# Side-chain swaps in a nanobody against a YbaB/EbfC protein

The target is a nucleoid-associated protein of the YbaB/EbfC family from Chloroflexota.

Target sequence: MNPKNLKNVFQMRNQMKQIQKKLKQTTVTQNNKSDTISVTVDGTFKIKEIKLNIENPDSKLIKNLENDLTETINKAIEKSQKNANAQLGSISNLLGM

Starting nanobody, numbered sequentially along the chain: DVQLVESGGGLVQPGGSLRLSCAASGRSISLMGMGWFRQAPGKAREFVVAIMTDGTTYDAVSLEGRFTISRDNAKNTVYLQINSLRPEDTAVYYCASDLAQITNGYLNPDFFDYWGQGTLVTVSS

Computed backbone of the complex, before any changes:
Amino acid sequence: MNPKNLKNVFQMRNQMKQIQKKLKQTTVTQNNKSDTISVTVDGTFKIKEIKLNIENPDSKLIKNLENDLTETINKAIEKSQKNANAQLGSISNLLGM
Amino acid sequence: DVQLVESGGGLVQPGGSLRLSCAASGRSISLMGMGWFRQAPGKAREFVVAIMTDGTTYDAVSLEGRFTISRDNAKNTVYLQINSLRPEDTAVYYCASDLAQITNGYLNPDFFDYWGQGTLVTVSS
């Protein structure tokens, strides 16, 4: 391996470590419209927490809860993806790509 | 369910000041991140200022502190105070709100869930 290529591999590895650290430290907490669901994901798309705040539920509320939870999780992941793409775009500029 | 209505735009002189309003309905502004964006003709929509649910504010550094966000929870309304107006401030100003909180991230238009129709600010001599 050419010495310049080896140096570039070390630099890319260090940049990947910093990207992973930043993404793990980024969180998105998404609420649904009724404030009965809160979903937190990190920048690596790992679900960190789901909180339900439901008092005196009826059967209609419970049936709608599954749909609301699905939508809330998908929104949290979508926003986390958008933030990760922006962070990756910043790293691409740094690497001269 | 969440609706945002901007008002207060118009024609103003350079060096003047203007206050825009954004009346929210459907959800309390104390439970939402609120922000202002603007879009000049032929340009991308850009971030101006935002206020988080905890009251923390963020502004675009390039705007040199001339733009201030505030809120009145009793009226469910956020305001944008624009000072020392310049011709380059001519744009459609949009109010936006967000049901999410982001930590160690950044603000862009794709993060906000609800948008107003915009109000035009024209700065001319």

All structures and binding effects here are computed, and it would take experiments to confirm them.

## I102N and Y106V

In the nanobody's CDR3 loop, I102 rests against target T26, V28 and N83, and Y106 against target A86. What happens when they become asparagine and valine?

Predicted binding is much weaker than for the starting design, our first incumbent. The mutant cannot be placed reliably on the target. Both swaps remove nonpolar surface, a plausible cause, though their effects cannot be separated.

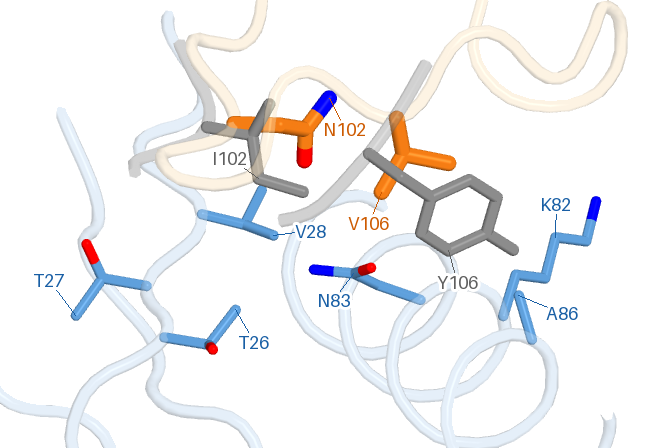
I102N and Y106V near target T26, V28, N83 and A86, with old side chains in gray, new ones in orange and target residues in blue. Throughout, dashed lines are the polar contacts of just the one model drawn; some don't hold up in repeat predictions, and the text doesn't count them.

## I102T and Y106E

Can threonine, branched like isoleucine, take over I102's place at target V28 while glutamate replaces Y106 at target A86?

The pair weakens predicted binding, and again the pose is uncertain. Threonine is smaller and more polar than isoleucine, and a charged glutamate is probably a poor partner for alanine's methyl group.

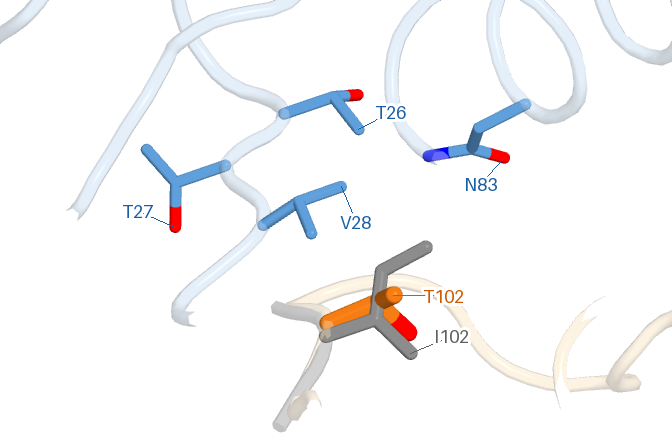
I102T beside target T26, T27, V28 and N83.

## D98H and A100H

Also in CDR3, D98 forms a salt bridge with target K79, and A100 nestles against target Q30 and K79. How do histidines fare at both positions?

Predicted binding is far weaker, with no dependable model of the complex. Histidine lacks aspartate's negative charge, and its ring may be too large for the space alanine occupies.

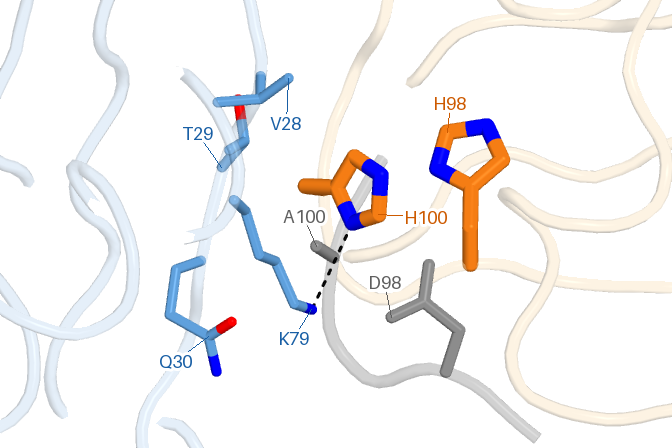
D98H and A100H near target V28, Q30 and K79.

## Y106S and F111L

Y106 covers target A86, while F111, further along CDR3, lies against target V28 and K79 and hydrogen-bonds to K79 through its backbone. What if these rings give way to serine and leucine?

The mutant's predicted binding is weaker, and its placement is unclear. Losing both aromatic side chains may leave too little surface against the target's helix.

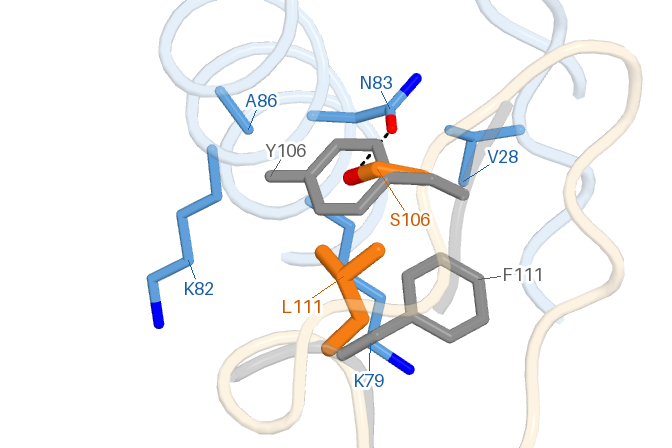
Y106S and F111L near target V28, K79, N83 and A86.

## N104T and Y106A

CDR3's N104 hydrogen-bonds to the backbone of target Q25, and its own backbone bonds to target T26. What comes of making it threonine while trimming Y106, the contact with target A86, to alanine?

Predicted binding is much weaker, and no trustworthy pose emerges. Threonine may not reach as asparagine's amide does, and alanine keeps almost none of tyrosine's surface.

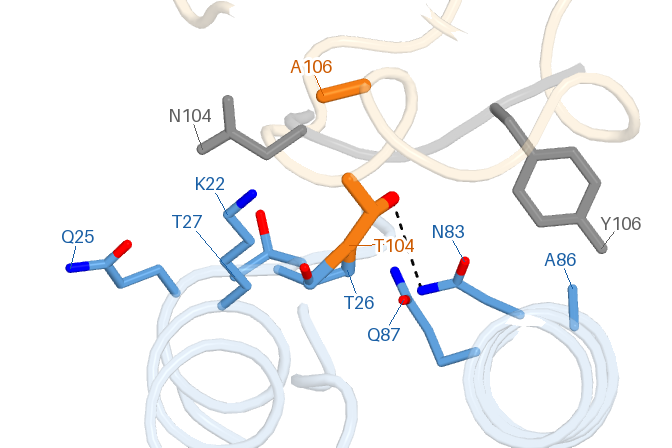
N104T and Y106A near target Q25, T26 and A86.

## G105T and Y106W

G105 in CDR3 only grazes target T26 and N83, next to where Y106 meets target A86. How does the loop respond to threonine and tryptophan, both larger?

The result is far weaker predicted binding, with the arrangement of the complex in doubt. Glycine may permit a turn that threonine resists, or tryptophan may not fit where tyrosine does.

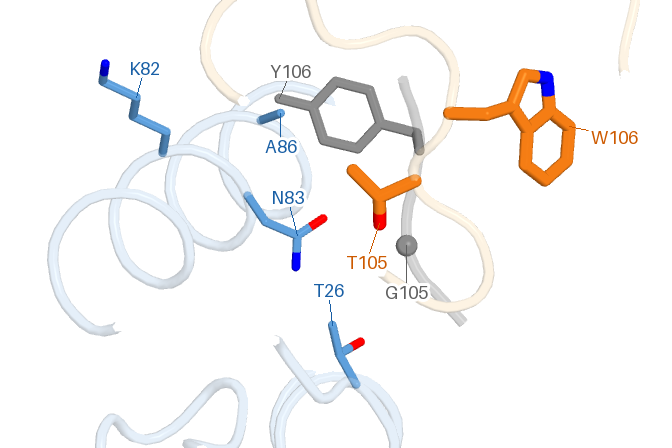
G105T and Y106W, laid onto the incumbent's pose, near target T26, N83 and A86.

## I29V and T53R

Neither I29 in CDR1 nor T53 in CDR2 makes lasting contact with the target. What do valine and arginine do there?

Predicted binding is stronger, and this mutant becomes the incumbent, carrying both swaps forward. V29 stays out of contact, but R53 hydrogen-bonds to target N31 and forms a salt bridge with target D35. The nanobody's D113 also gains a salt bridge with target K75. Arginine's long, positive side chain reaching an acidic loop residue is a plausible explanation, although it is not tested alone.

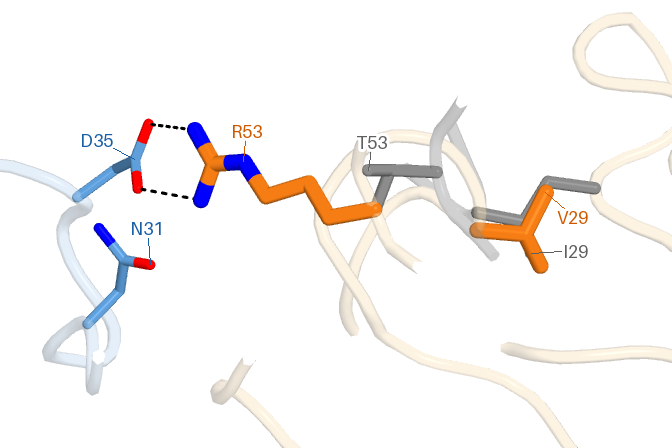
T53R and I29V, with target N31 and D35.

## R27S and L99A

R27 in CDR1 pairs with target D35 and hydrogen-bonds to the backbone of target K33. L99 in CDR3 leans on K33 and shares a backbone hydrogen bond with target N31. What follows from shortening them to serine and alanine?

Predicted binding becomes much weaker. S27 just brushes target K33, A99 just brushes target K79, and the nanobody's D98 loses its salt bridge with K79. New contacts, including one between nanobody T103 and target T27, apparently cannot make up for the looser hold on the target's loop.

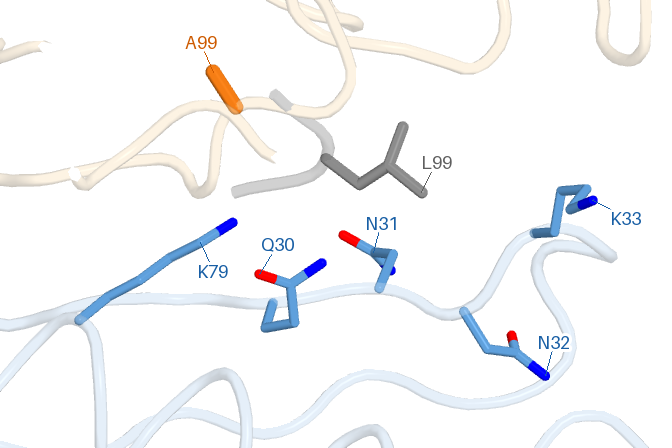
L99A near target N31, K33 and K79.

## R53K and I102L

R53 engages target N31 and D35, and I102 sits against target T26, V28 and N83. Does it matter if each becomes its close relative, lysine and leucine respectively?

It does: predicted binding is weaker. K53 keeps the hydrogen bond to N31 but loses the salt bridge, and L102 only skims the patch that isoleucine fills. Charge and greasiness are preserved, which suggests that reach or shape matters.

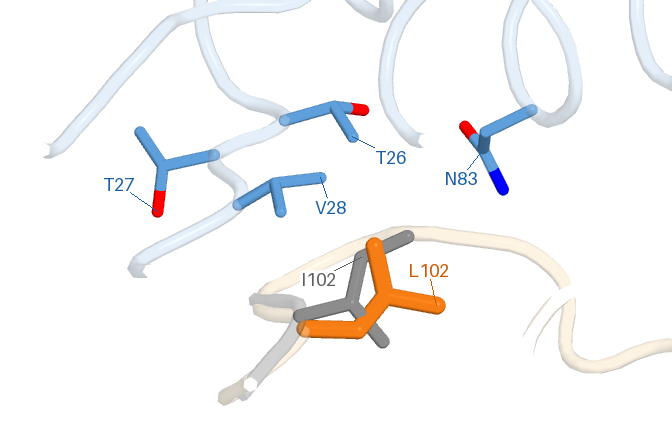
I102L beside target T26, T27, V28 and N83.

## R53L and F111W

What if leucine replaces R53, the partner of target N31 and D35, while tryptophan replaces F111 against target V28 and K79?

Far weaker binding is predicted. L53 has no lasting contact. W111 lies along target K79, K82 and N83 with a backbone hydrogen bond to K79, while the nanobody's L99 leaves target K33 and gains a backbone bond to N31. Since the tryptophan stays engaged, lost contact around the target's loop is the likelier cause.

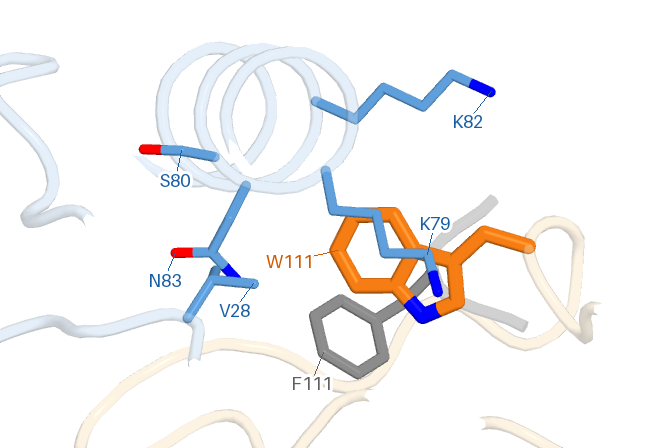
F111W near target V28, K79, K82 and N83.

## I102F and G105S

I102 fits against target T26, V28 and N83, and G105 lightly touches target T26, N83 and Q87. What is the effect of enlarging them to phenylalanine and serine?

Predicted binding is much weaker. F102 contacts V28, N83 and target K79 but leaves T26, and S105 remains marginal. The nanobody's Q101 and T103 gain hydrogen bonds, but N104 loses its bonds to target Q25 and T26, and R53 its bond to target N31. The added bulk seems to shift the loop out of place.

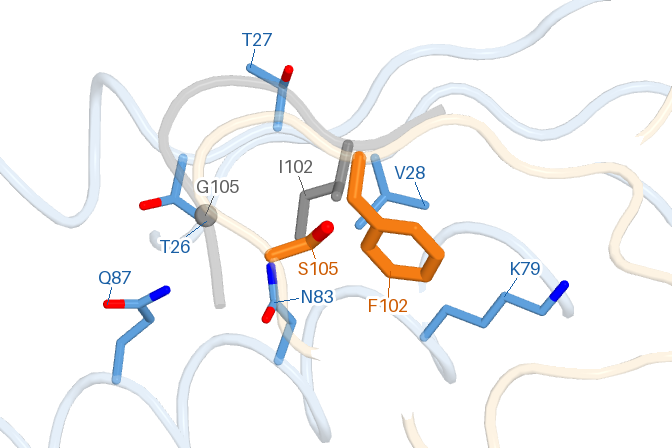
I102F and G105S near target T26, V28, K79, N83 and Q87.

## N108T and P109A

In CDR3, N108 has only glancing contact with target K82 and A86, and P109 has none that persists. How do threonine and alanine compare?

They give stronger predicted binding, and both pass into the new incumbent. T108 merely grazes A86, and A109 stays clear. At target N31, the nanobody gains a backbone hydrogen bond from L99 and loses the hydrogen bond from R53. These contacts do not explain the gain; removing proline's constraint may let the loop settle more comfortably.

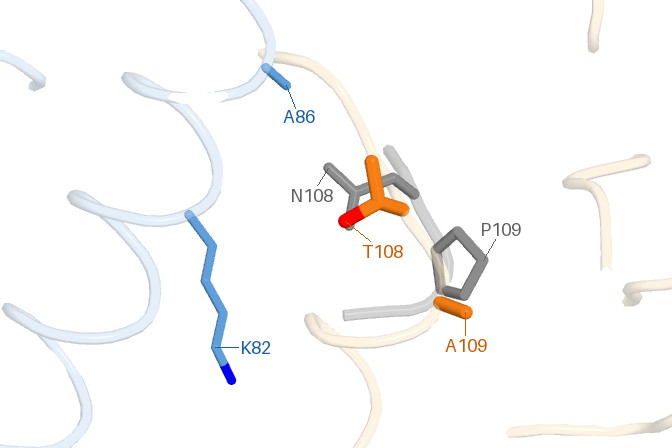
N108T and P109A near target K82 and A86.

## G33S and F111W

G33 in CDR1 has no regular contact with the target. F111 lies against target V28 and K79, with a backbone hydrogen bond to K79. What happens when serine at 33 accompanies tryptophan at 111?

Predicted binding is stronger, so the incumbent now takes on both swaps. S33 remains out of contact. W111 keeps the packing and backbone bond at K79 and adds a hydrogen bond to that lysine's backbone, which tryptophan's ring NH can donate and phenylalanine's ring cannot. The nanobody's L99 loses its backbone bonds to target Q30 and N31.

Tryptophan may be helping, but F111W with R53L gives the opposite result in an earlier background, and S33 could contribute indirectly.

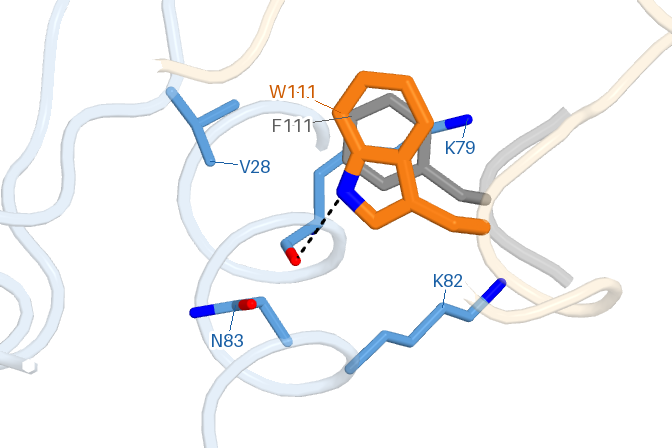
F111W beside target V28, K79, K82 and N83.

## D98A and W111E

Both D98 and W111 hold target K79, one by a salt bridge and the other by packing and hydrogen bonds. Can the negative charge move, with alanine at 98 and glutamate at 111?

Predicted binding comes out weaker. A98 loses contact, and E111 keeps the backbone bond to K79 and hydrogen-bonds to target N83 without forming a salt bridge. Despite small gains at nanobody L99 and A100, I102 slips off target T26 and N83, and D110 loses its backbone bond to target K82. An acid near the lysine seems no substitute for the original charge pair and ring.

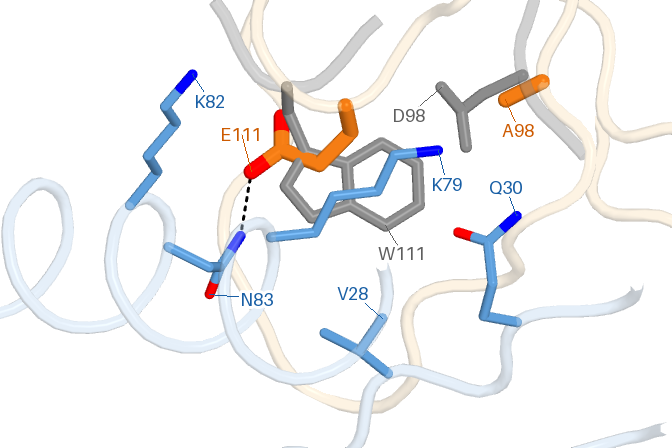
D98A and W111E near target V28, K79, K82 and N83.

## R53E and T103N

R53 now rests on target N31 and pairs with target D35, while T103 in CDR3 bonds backbone to backbone with target T27. What do glutamate at 53 and asparagine at 103 change?

Predicted binding is about the same, and the incumbent stays. N103 preserves the backbone bond, which needs no particular side chain. E53 loses the salt bridge and hardly reaches N31. The contacts leave it unclear why reversing the charge costs so little: either R53's salt bridge is dispensable in this background or N103 compensates.

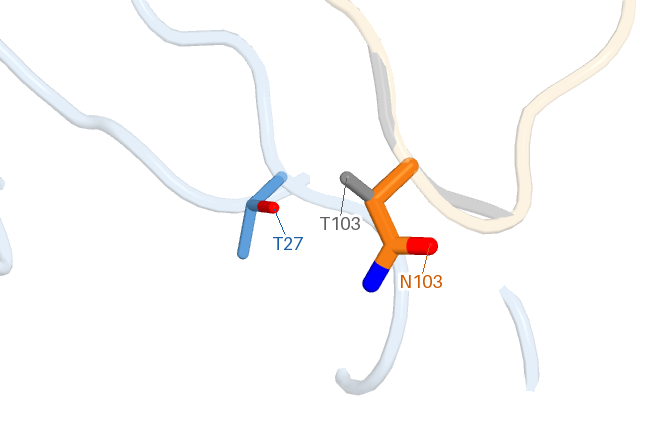
T103N beside target T27.

## A100R and Y106S

A100 sits against target Q30. Y106 now spans target A86 and S90, with a backbone hydrogen bond to target N83. What if the first grows to arginine and the second shrinks to serine?

Predicted binding is far weaker, and the mutant has no reliable placement. Arginine may crowd the site and bring positive charge near target K79, while serine gives up the ring's coverage of the helix.

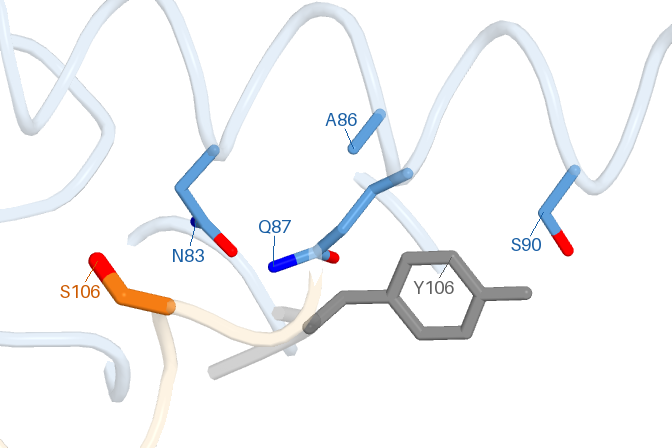
Y106S, laid onto the incumbent's pose, near target N83, A86, Q87 and S90.

## D110S and F112P

In CDR3, D110 lies against target K82 and bonds to it through its backbone, while F112 scarcely meets target K79. How are serine and proline received?

Much weaker binding is predicted, without a convincing pose. Serine removes a negative charge beside a lysine-rich helix, and proline may distort the backbone next to W111.

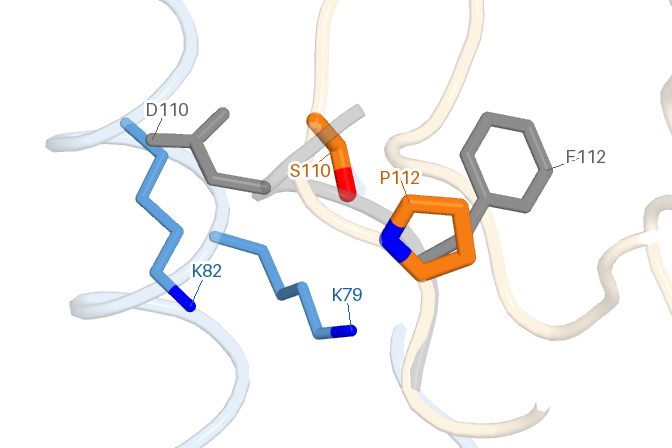
D110S and F112P, laid onto the incumbent's pose, near target K79 and K82.

## R53Q and W111Y

R53 contacts target N31 and D35, and W111 both covers and hydrogen-bonds to target K79. Can neutral glutamine and another aromatic residue, tyrosine, stand in?

With these swaps, predicted binding is weaker. Q53 makes no sustained contact, and Y111 still lies against K79 but without the hydrogen bonds. Given the little change seen with R53E and T103N, the tyrosine is the likelier cause, though this remains an inference.

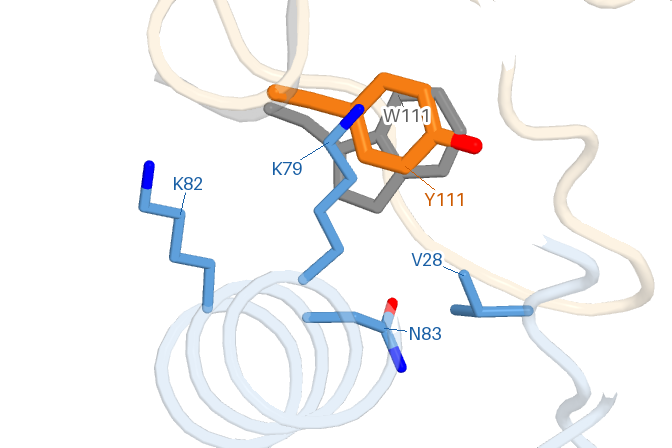
W111Y beside target V28, K79, K82 and N83.

## The best design and what the target wants

The best design is the incumbent carrying I29V, G33S, T53R, N108T, P109A and F111W. Its modelled interface is confident, and its predicted binding is much stronger than the starting nanobody's.

Final sequence: DVQLVESGGGLVQPGGSLRLSCAASGRSVSLMSMGWFRQAPGKAREFVVAIMRDGTTYDAVSLEGRFTISRDNAKNTVYLQINSLRPEDTAVYYCASDLAQITNGYLTADWFDYWGQGTLVTVSS

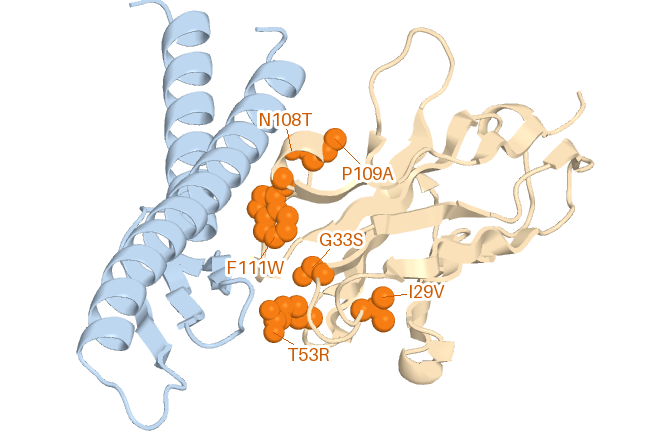
The whole final complex, with the target in pale blue, the nanobody in pale orange and the side chains that differ from the start as orange spheres.

The predictions favor a CDR3 that follows the target's strand and covers the neighboring helix. Nanobody Q101 and T103 bond backbone to backbone with target T29 and T27, and N104's amide reaches the backbone of target Q25. Around these bonds, the favored side chains are a small alanine at 100, isoleucine at 102 against target T26, V28 and N83, glycine at 105, tyrosine at 106 over target A86 and S90, and tryptophan at 111 against target K79.

They also favor matched charges: nanobody D98 and D113 facing target K79, D113 also reaching K75, and D110 beside K82. At the target's loop, R27 pairs with D35 and L99 rests on K33. R53 also pairs with D35, though it may not be essential.

Because every mutant combines swaps, these preferences are inferred from pairs. The predictions argue against replacing I102 or Y106, enlarging A100 or G105, removing the acids at 98 and 110, shortening R27 and L99 together, or putting proline at 112. Each gain instead involves positions that previously had little or no contact with the target.